# Substitutions in an antibody Fv designed against maltose O-acetyltransferase

Target, maltose O-acetyltransferase from Planctomycetota (possibly one domain; its residues carry no prefix): MTGHRMHKLRRDLWNVAIGHVPSRRVRRAWLKRMLGELADGAFCCMHVQVFDPHNIFLGERSVINASCILDGRGGPLRIAHDVDIGTCSHIWTLEHDPNDATHATRGAGVTIEDHVWIASRVTVLPGVTIGRGAVVAAGAVVTRDVEPLAIVAGAPARPVGRRDNPLTYRLNFRPRFR

Starting Fv (heavy chain H: and light chain L:, each numbered sequentially): VH: EVQLVQSGPELKKPGASVKVSCKASGYIFTYDEINWVRQAPGQGLEWMGWINANTGEPTYADDFKGRFVFSLDTSVSTAYLQISSLKAEDTAVYYCERYSRGSNWGQGTLVTVSS VL: DIQVTQSPSSLSASVGDRVTITCITSTDILVSMNWYQQKPGKVPKLLISGASRLKPGVPSRFSGSGSGTDFTLTISSLQPEDVATYYCLQDWGDTDTFGQGTKVEIK

Co-folded model of the target and the binder:
Amino acid sequence: MTGHRMHKLRRDLWNVAIGHVPSRRVRRAWLKRMLGELADGAFCCMHVQVFDPHNIFLGERSVINASCILDGRGGPLRIAHDVDIGTCSHIWTLEHDPNDATHATRGAGVTIEDHVWIASRVTVLPGVTIGRGAVVAAGAVVTRDVEPLAIVAGAPARPVGRRDNPLTYRLNFRPRFR
Amino acid sequence: EVQLVQSGPELKKPGASVKVSCKASGYIFTYDEINWVRQAPGQGLEWMGWINANTGEPTYADDFKGRFVFSLDTSVSTAYLQISSLKAEDTAVYYCERYSRGSNWGQGTLVTVSS
Amino acid sequence: DIQVTQSPSSLSASVGDRVTITCITSTDILVSMNWYQQKPGKVPKLLISGASRLKPGVPSRFSGSGSGTDFTLTISSLQPEDVATYYCLQDWGDTDTFGQGTKVEIK
């Protein structure tokens, strides 16, 4: 089986079955084989869907909470260390031009720097950088870069405050049956 | 392709009003924002404000609170800048701009105010 | 609104020279500074976002630096096609502010 077909098989089995098992150890073992990078202590909770996972890079101790979507199809998705992504959040690297007569795709990578906290039900669009320690409030739609330590909210997301945090924490999230 | 296409040049007398349009295409208009920028002849860029295309809520820079009004028609993906009680100092090129994931500018609309 | 002071207002340099343009803000904006290039008769073009992030397709001779209140755009080796007016734009908070602009010419 070619490397291309092996990657597709691993993604499909994850999205259909393995990503839904309640064992964090089983999910992490599969992620390690499937993602472009899975650093120490990083993991996905249950029901996370991935697209082009070989183009997804997950840094140390970072946590992808339940039912998130991680998309590497349109460019690399790079998630640094100690990033916390809340439930049902979607990170896209591919979209369409709504006015293209062929429904053409366009893509760009996404970079999420360390100590970023993305709350629940956030949508991140292609080509965005979310700066170190930024906070993205629940329900936000991130259409542009987010500066370090900014707290952003709304659709489109705009700064609403500044995070006062030394960013010295290390994530140690170990949920049961997630 | 993302495009912002603005209405043509305007020649006005002091005291008149003008409405500049900015039609967007190539992206989902209502997820985004439109900024307005002024450039008087031979002068620098001045940020006038922005309008949230999702909510219709405008925000104005301090120097542009008053005679300047931003509005939308989402059915045709179009933003508007209306300037009332025109003064000679309002003579400028007016740009619309979308900053999301890059920077896309309209071609500019020259508004000339002369007696 | 946050005030932005850009200097110099104009400069003239030879091809190959290192060019530096500065912007100083009235308050700490972290790294929320952007740099635009406007060639005569053209619309502005975004070169750098977030103080230092070079946009795709922009030549590597352009770089940005700074944080807090002091920001710099550098052209490491000036080329003839770099003749333009350069603007900084702060975008911290709910309103933005352009610097006054720096006109760059070749000797």

All structures and binding changes here come from computational prediction, with nothing measured at the bench.

## Trial 1

Problem: In CDR-L1, L:Leu30 rests against Leu149 and Arg162, while L:Asp96 in CDR-L3 forms a salt bridge with Arg158. What does L:L30R/L:D96Y do?

Solution: The pair is predicted to be strongly damaging, with no reliable placement of the Fv. It brings positive charge toward Arg162 and removes the charge that pairs with Arg158; either could be responsible.

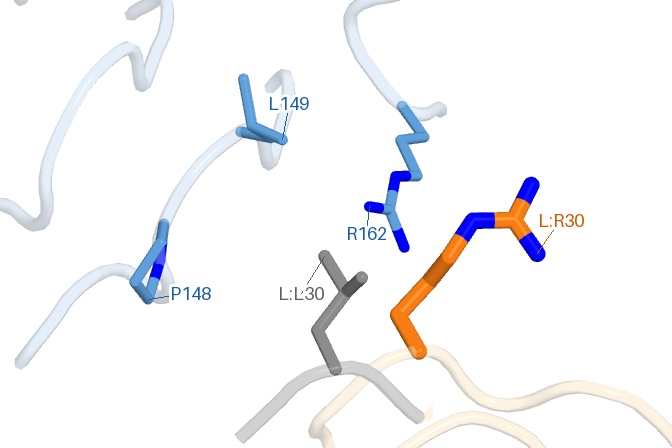
L:L30R beside Pro148, Leu149 and Arg162, with the old side chain gray, the new one orange and target residues blue. In every panel, a dashed line is a polar contact in that particular model; the discussion ignores those that don't recur across predictions.

## Trial 2

Problem: L:Ser32 in CDR-L1 lies against Glu147. How does L:S32R compare with the parent?

Solution: It is predicted to be highly deleterious, and the binding mode becomes uncertain. Although arginine could pair with Glu147, Arg144 is also nearby and may repel it.

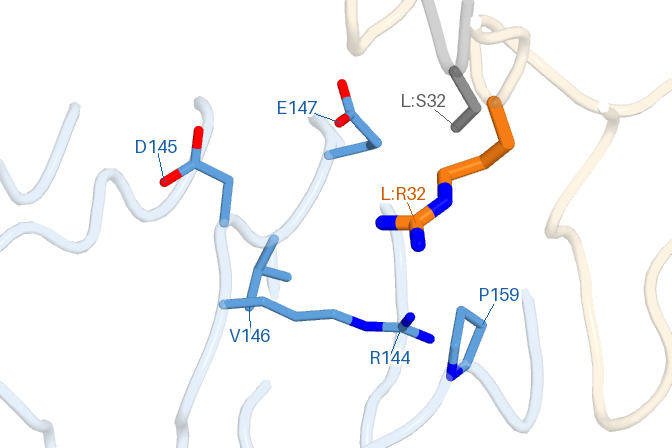
L:S32R with Arg144, Asp145, Glu147 and Pro159.

## Trial 3

Problem: What happens with L:L30R alone, replacing the leucine that meets Leu149 and Arg162?

Solution: This too is predicted to be severely damaging, leaving no dependable complex. A cation probably suits neither the nonpolar Leu149 nor the positive Arg162. This substitution suffices to explain trial 1, so the effect of L:D96Y remains unknown.

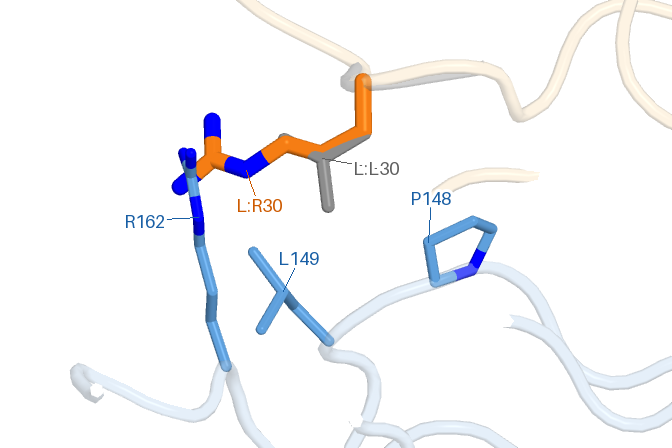
L:L30R, overlaid on the parent's pose, near Pro148, Leu149 and Arg162.

## Trial 4

Problem: L:Val31 in CDR-L1 contacts Pro148. What is the effect of L:V31Y?

Solution: Tyrosine is predicted to be advantageous, and this variant becomes the parent. The ring keeps the Pro148 contact and also reaches Glu147. Aromatic rings sit well against proline, and the wider coverage of this target loop likely explains the gain.

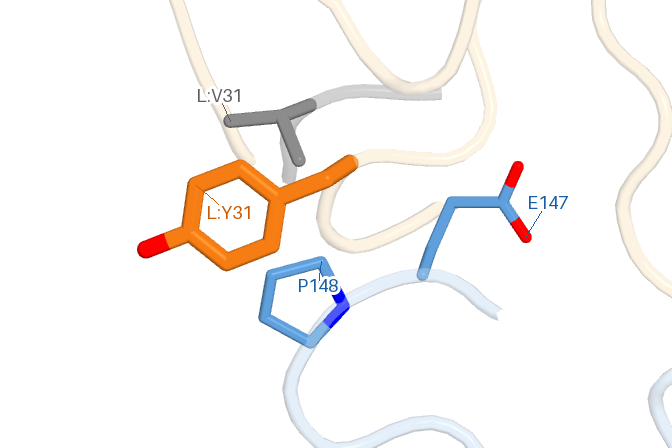
L:V31Y alongside Glu147 and Pro148.

## Trial 5

Problem: H:Glu33 in CDR-H1 makes salt bridges with Arg144 and Arg158. How does the shorter acid of H:E33D fare?

Solution: Despite conserving charge, it is predicted to be strongly deleterious, and the Fv cannot be placed with confidence. Aspartate is one methylene shorter and may be unable to reach both arginines.

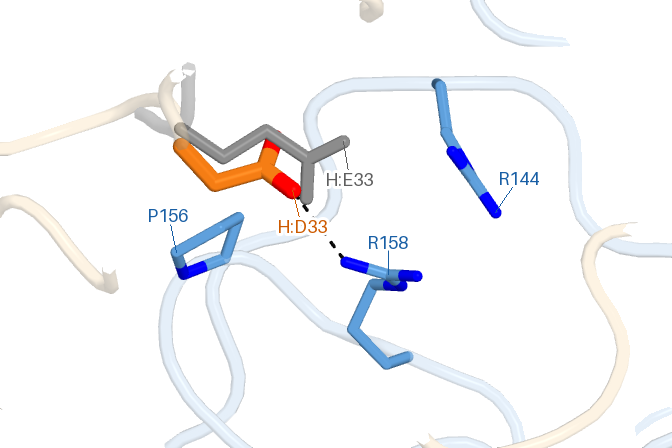
H:E33D with Arg144, Pro156 and Arg158.

## Trial 6

Problem: H:Asp32 in CDR-H1 only grazes Thr143 and Pro156. What follows from H:D32W?

Solution: The substitution is predicted to be very damaging, and no convincing pose emerges. The indole may crowd the interface or distort the loop bearing H:Glu33. Light contact need not mean spare room.

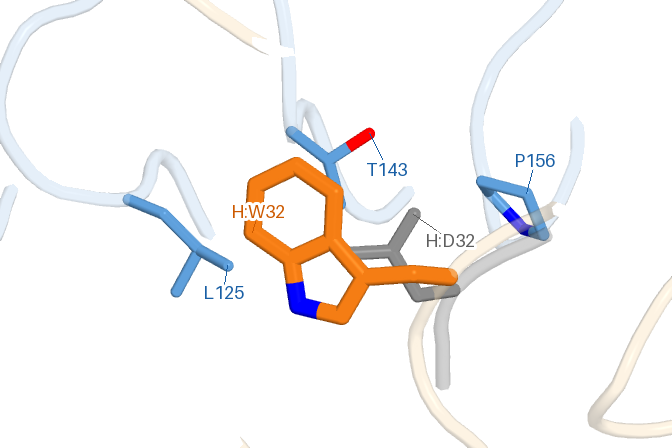
H:D32W near Leu125, Thr143 and Pro156.

## Trial 7

Problem: L:Arg53 in CDR-L2 lies against Thr129 and Asp145, forming a salt bridge with the latter. What does L:R53V do?

Solution: Valine is predicted to be highly deleterious, with the docking left unresolved. Short and uncharged, it presumably leaves this acidic patch without a partner.

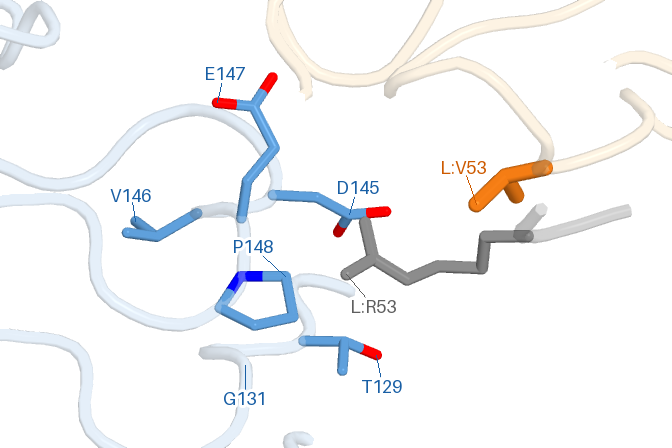
L:R53V with Thr129, Asp145 and Glu147.

## Trial 8

Problem: H:Arg101 in CDR-H3 pairs with Glu95, contacts Leu125, Val128 and Thr143, and hydrogen-bonds to the backbone of Pro126 and Thr143. It also sits near the like-charged Arg106. How does H:R101Y fare?

Solution: The exchange is predicted to be severely damaging, and no trustworthy complex results. Any relief of repulsion from Arg106 seems outweighed: tyrosine offers nonpolar surface but lacks arginine's charge and its array of hydrogen-bond donors.

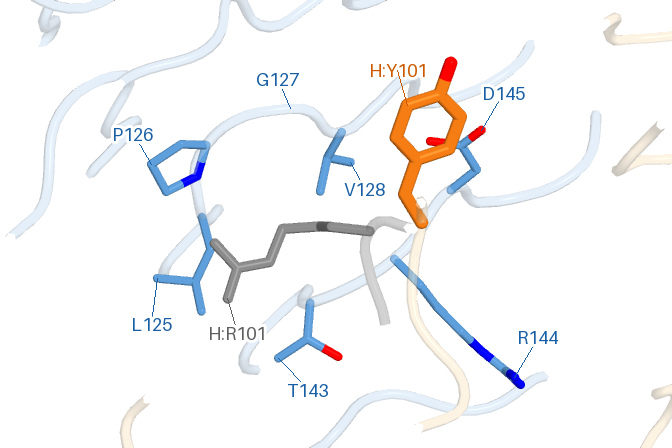
H:R101Y among Leu125, Pro126, Val128 and Thr143.

## Trial 9

Problem: H:Asn52 in CDR-H2 hydrogen-bonds to the backbone of Ala155. What is the effect of H:N52W?

Solution: Tryptophan is predicted to be strongly deleterious, leaving the Fv's position in doubt. A small amide can approach the target's main chain closely, whereas a bulky ring probably loses that bond and obstructs the fit.

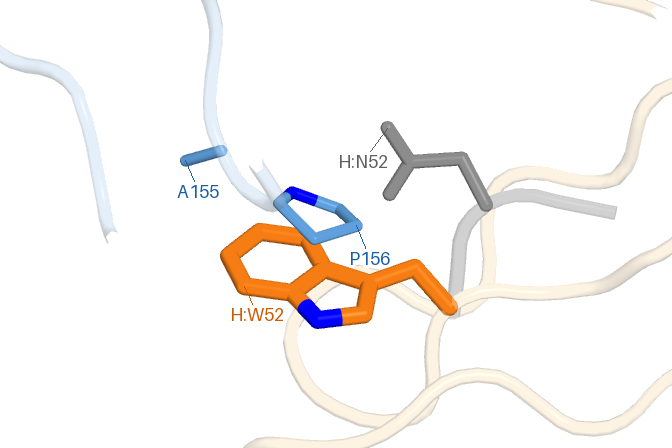
H:N52W beside Ala155 and Pro156.

## Trial 10

Problem: H:Ile28 in CDR-H1 just brushes Pro98. Does H:I28T change anything?

Solution: It is predicted to be neutral, and the parent is retained. Threonine makes the same faint contact, suggesting that little depends on a hydrophobic side chain here.

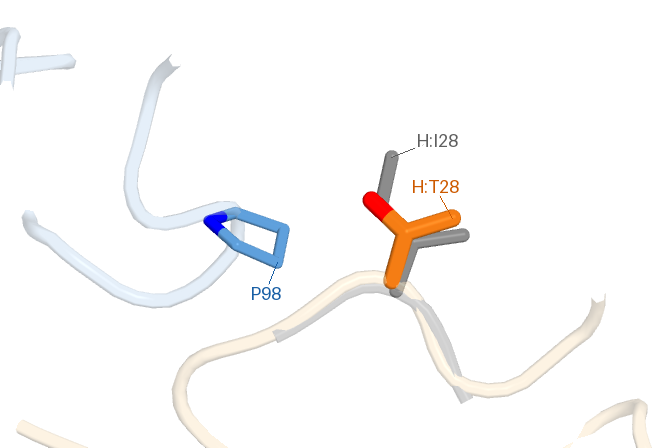
H:I28T next to Pro98.

## Trial 11

Problem: H:Tyr31 in CDR-H1 leans on Leu125 and Val141, and L:Ser32 now only skims Glu147. What does H:Y31L/L:S32T do?

Solution: The combination is predicted to be damaging and is set aside. L:Thr32 fits more closely against Glu147, while H:Leu31 gives up the tyrosine's contacts and merely grazes Thr143 and Pro156. Lost hydrophobic contact might contribute, but the two effects cannot be separated.

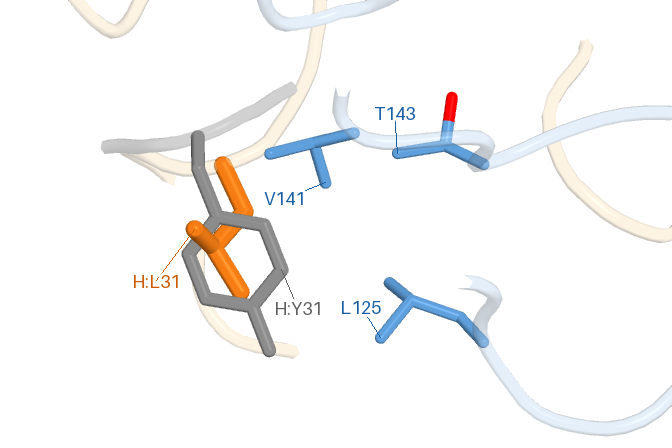
H:Y31L with Leu125, Val141 and Thr143.

## Trial 12

Problem: H:Arg101 engages Glu95 and the surface around Leu125 and Thr143. L:Trp92 in CDR-L3 covers Ala150, Pro159, Gly161 and Arg162. How does H:R101Q/L:W92T compare?

Solution: Together they are predicted to be highly deleterious, with no well-defined binding mode. Glutamine cannot form the salt bridge, and threonine is probably too small to cover the tryptophan's patch. Either loss could dominate.

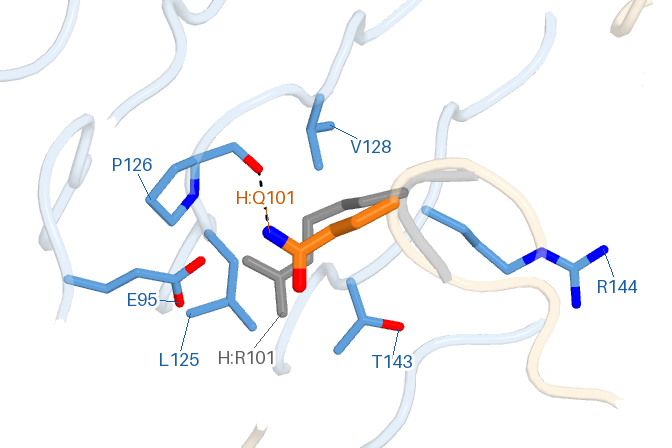
H:R101Q with Glu95, Leu125, Pro126, Val128 and Thr143.

## Trial 13

Problem: H:Ser100 in CDR-H3 sits against Thr143 and hydrogen-bonds to it, while L:Trp92 spans the patch around Pro159 and Gly161. What comes of H:S100V/L:W92G?

Solution: The pair is predicted to be severely damaging, and the complex is no longer reliably modelled. Valine has no hydroxyl for the hydrogen bond, and glycine removes the aromatic surface entirely. Both are plausible causes, and neither is tested alone.

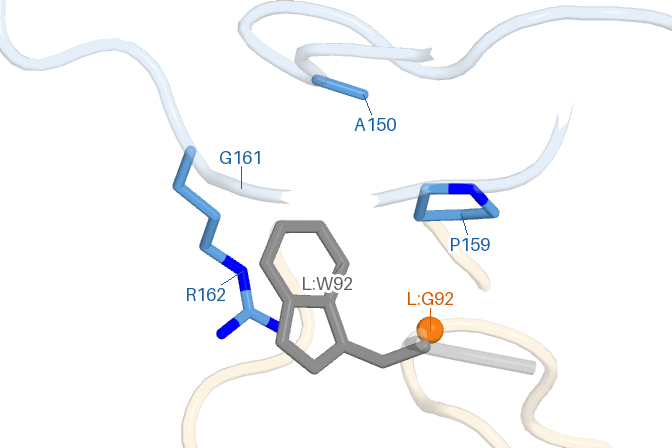
L:W92G facing Ala150, Pro159, Gly161 and Arg162.

## Trial 14

Problem: H:Ser100 bonds to Thr143, and L:Tyr31 covers Glu147 and Pro148. What is the result of H:S100R/L:Y31V?

Solution: This variant is predicted to be strongly deleterious and yields no credible pose. Restoring valine undoes trial 4, but the starting design docks with that valine and differs from this variant only at H:100. The arginine is therefore implicated, perhaps through its bulk or its charge near Arg144.

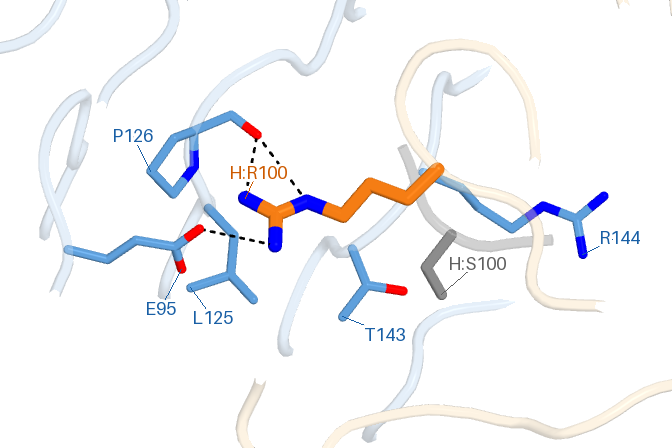
H:S100R near Glu95, Leu125, Thr143 and Arg144.

## Trial 15

Problem: L:Arg53 contacts Thr129 and pairs with Asp145. How does the charge reversal L:R53E fare?

Solution: Glutamate is predicted to be very damaging, again leaving the docking uncertain. It would face the like charges of Asp145 and Glu147. Taken with L:R53V, this suggests that the patch needs a positive partner.

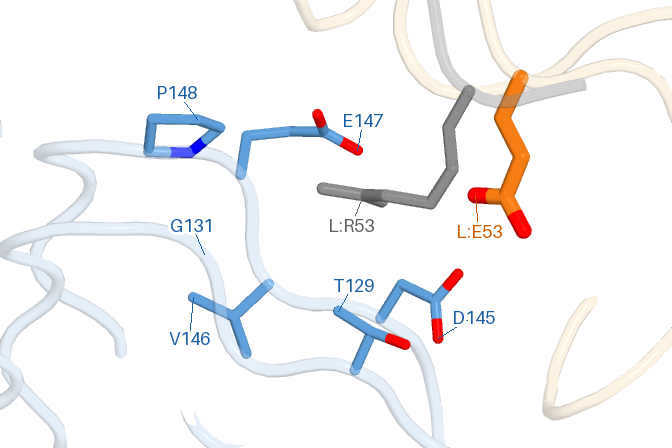
L:R53E with Thr129, Asp145 and Glu147.

## Trial 16

Problem: H:Tyr31 contacts Leu125 and Val141, and H:Tyr99 in CDR-H3 lies against Arg144. What does H:Y31H/H:Y99F do?

Solution: The pair is predicted to be beneficial, and both substitutions enter the parent. H:Phe99 keeps the Arg144 contact without a hydroxyl, while H:His31 only brushes Thr143 and Pro156. These contacts do not explain the gain, and neither substitution can take the credit. Histidine gives up the same contacts as leucine in trial 11, so that loss alone need not make a design worse.

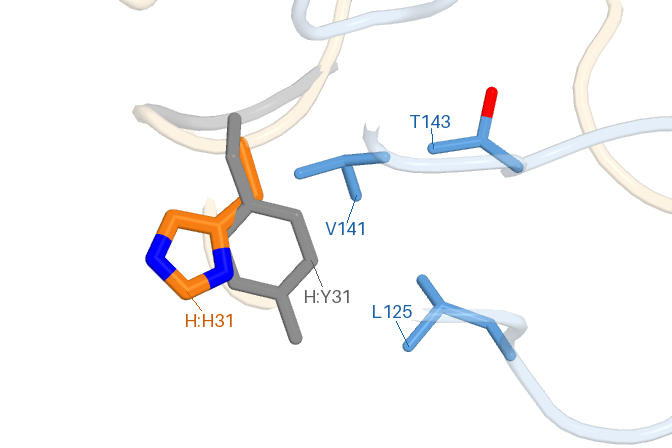
H:Y31H with Leu125, Val141 and Thr143.

## Trial 17

Problem: L:Ser32 makes only marginal contact with Glu147. What is the effect of L:S32Y?

Solution: Tyrosine is predicted to be highly advantageous and is carried forward. It hydrogen-bonds to the backbone of Glu147 and nestles against Glu147, Ala150 and Pro159. A neutral ring with a polar tip seems to fill space that serine leaves open. Arginine in trial 2 offered size with a possibly unwelcome charge, and threonine in trial 11 was likely too short to reach as far.

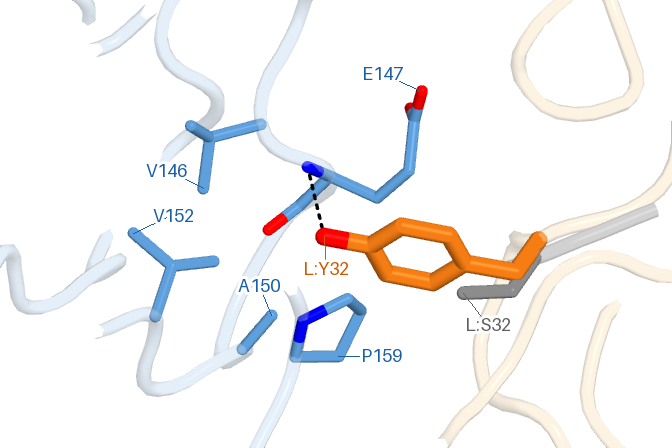
L:S32Y among Glu147, Ala150, Val152 and Pro159.

## The resulting design

The best design carries H:Y31H/H:Y99F/L:V31Y/L:S32Y. Its interface is confidently modelled, and its predicted binding is far better than that of the starting Fv.

Final sequence: VH: EVQLVQSGPELKKPGASVKVSCKASGYIFTHDEINWVRQAPGQGLEWMGWINANTGEPTYADDFKGRFVFSLDTSVSTAYLQISSLKAEDTAVYYCERFSRGSNWGQGTLVTVSS VL: DIQVTQSPSSLSASVGDRVTITCITSTDILYYMNWYQQKPGKVPKLLISGASRLKPGVPSRFSGSGSGTDFTLTISSLQPEDVATYYCLQDWGDTDTFGQGTKVEIK

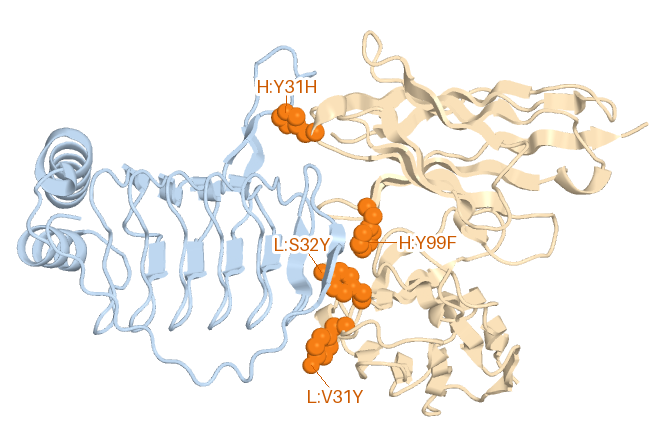
The whole final complex, with the target pale blue, the binder pale orange and side chains that differ from the start shown as orange spheres.

## What this target wants from a binder

The predictions favor matched charges with enough reach: glutamate at H:33 for Arg144 and Arg158, arginine at L:53 for Asp145 and Glu147, and arginine at H:101 for Glu95 and the nearby backbone. L:Asp28, L:Asp91 and L:Asp96 also pair with Arg162, Arg144 and Arg158, respectively, in the final model, though none is tested alone.

They also favor tyrosines at L:31 and L:32, covering Glu147, Pro148, Ala150 and Pro159, with leucine kept at L:30. Small polar residues suit H:52 and H:100, near Ala155 and Thr143. L:Trp92 appears worth keeping, and H:His31 with H:Phe99 worth adopting, although the evidence for these comes from paired substitutions. At H:28, threonine is predicted to be tolerated.

The predictions argue against arginine at L:30, L:32 or H:100, all near the target's own arginines, and against tryptophan at H:32 or H:52. They likewise disfavor shortening H:Glu33 or giving up the positive charge at L:53 or H:101.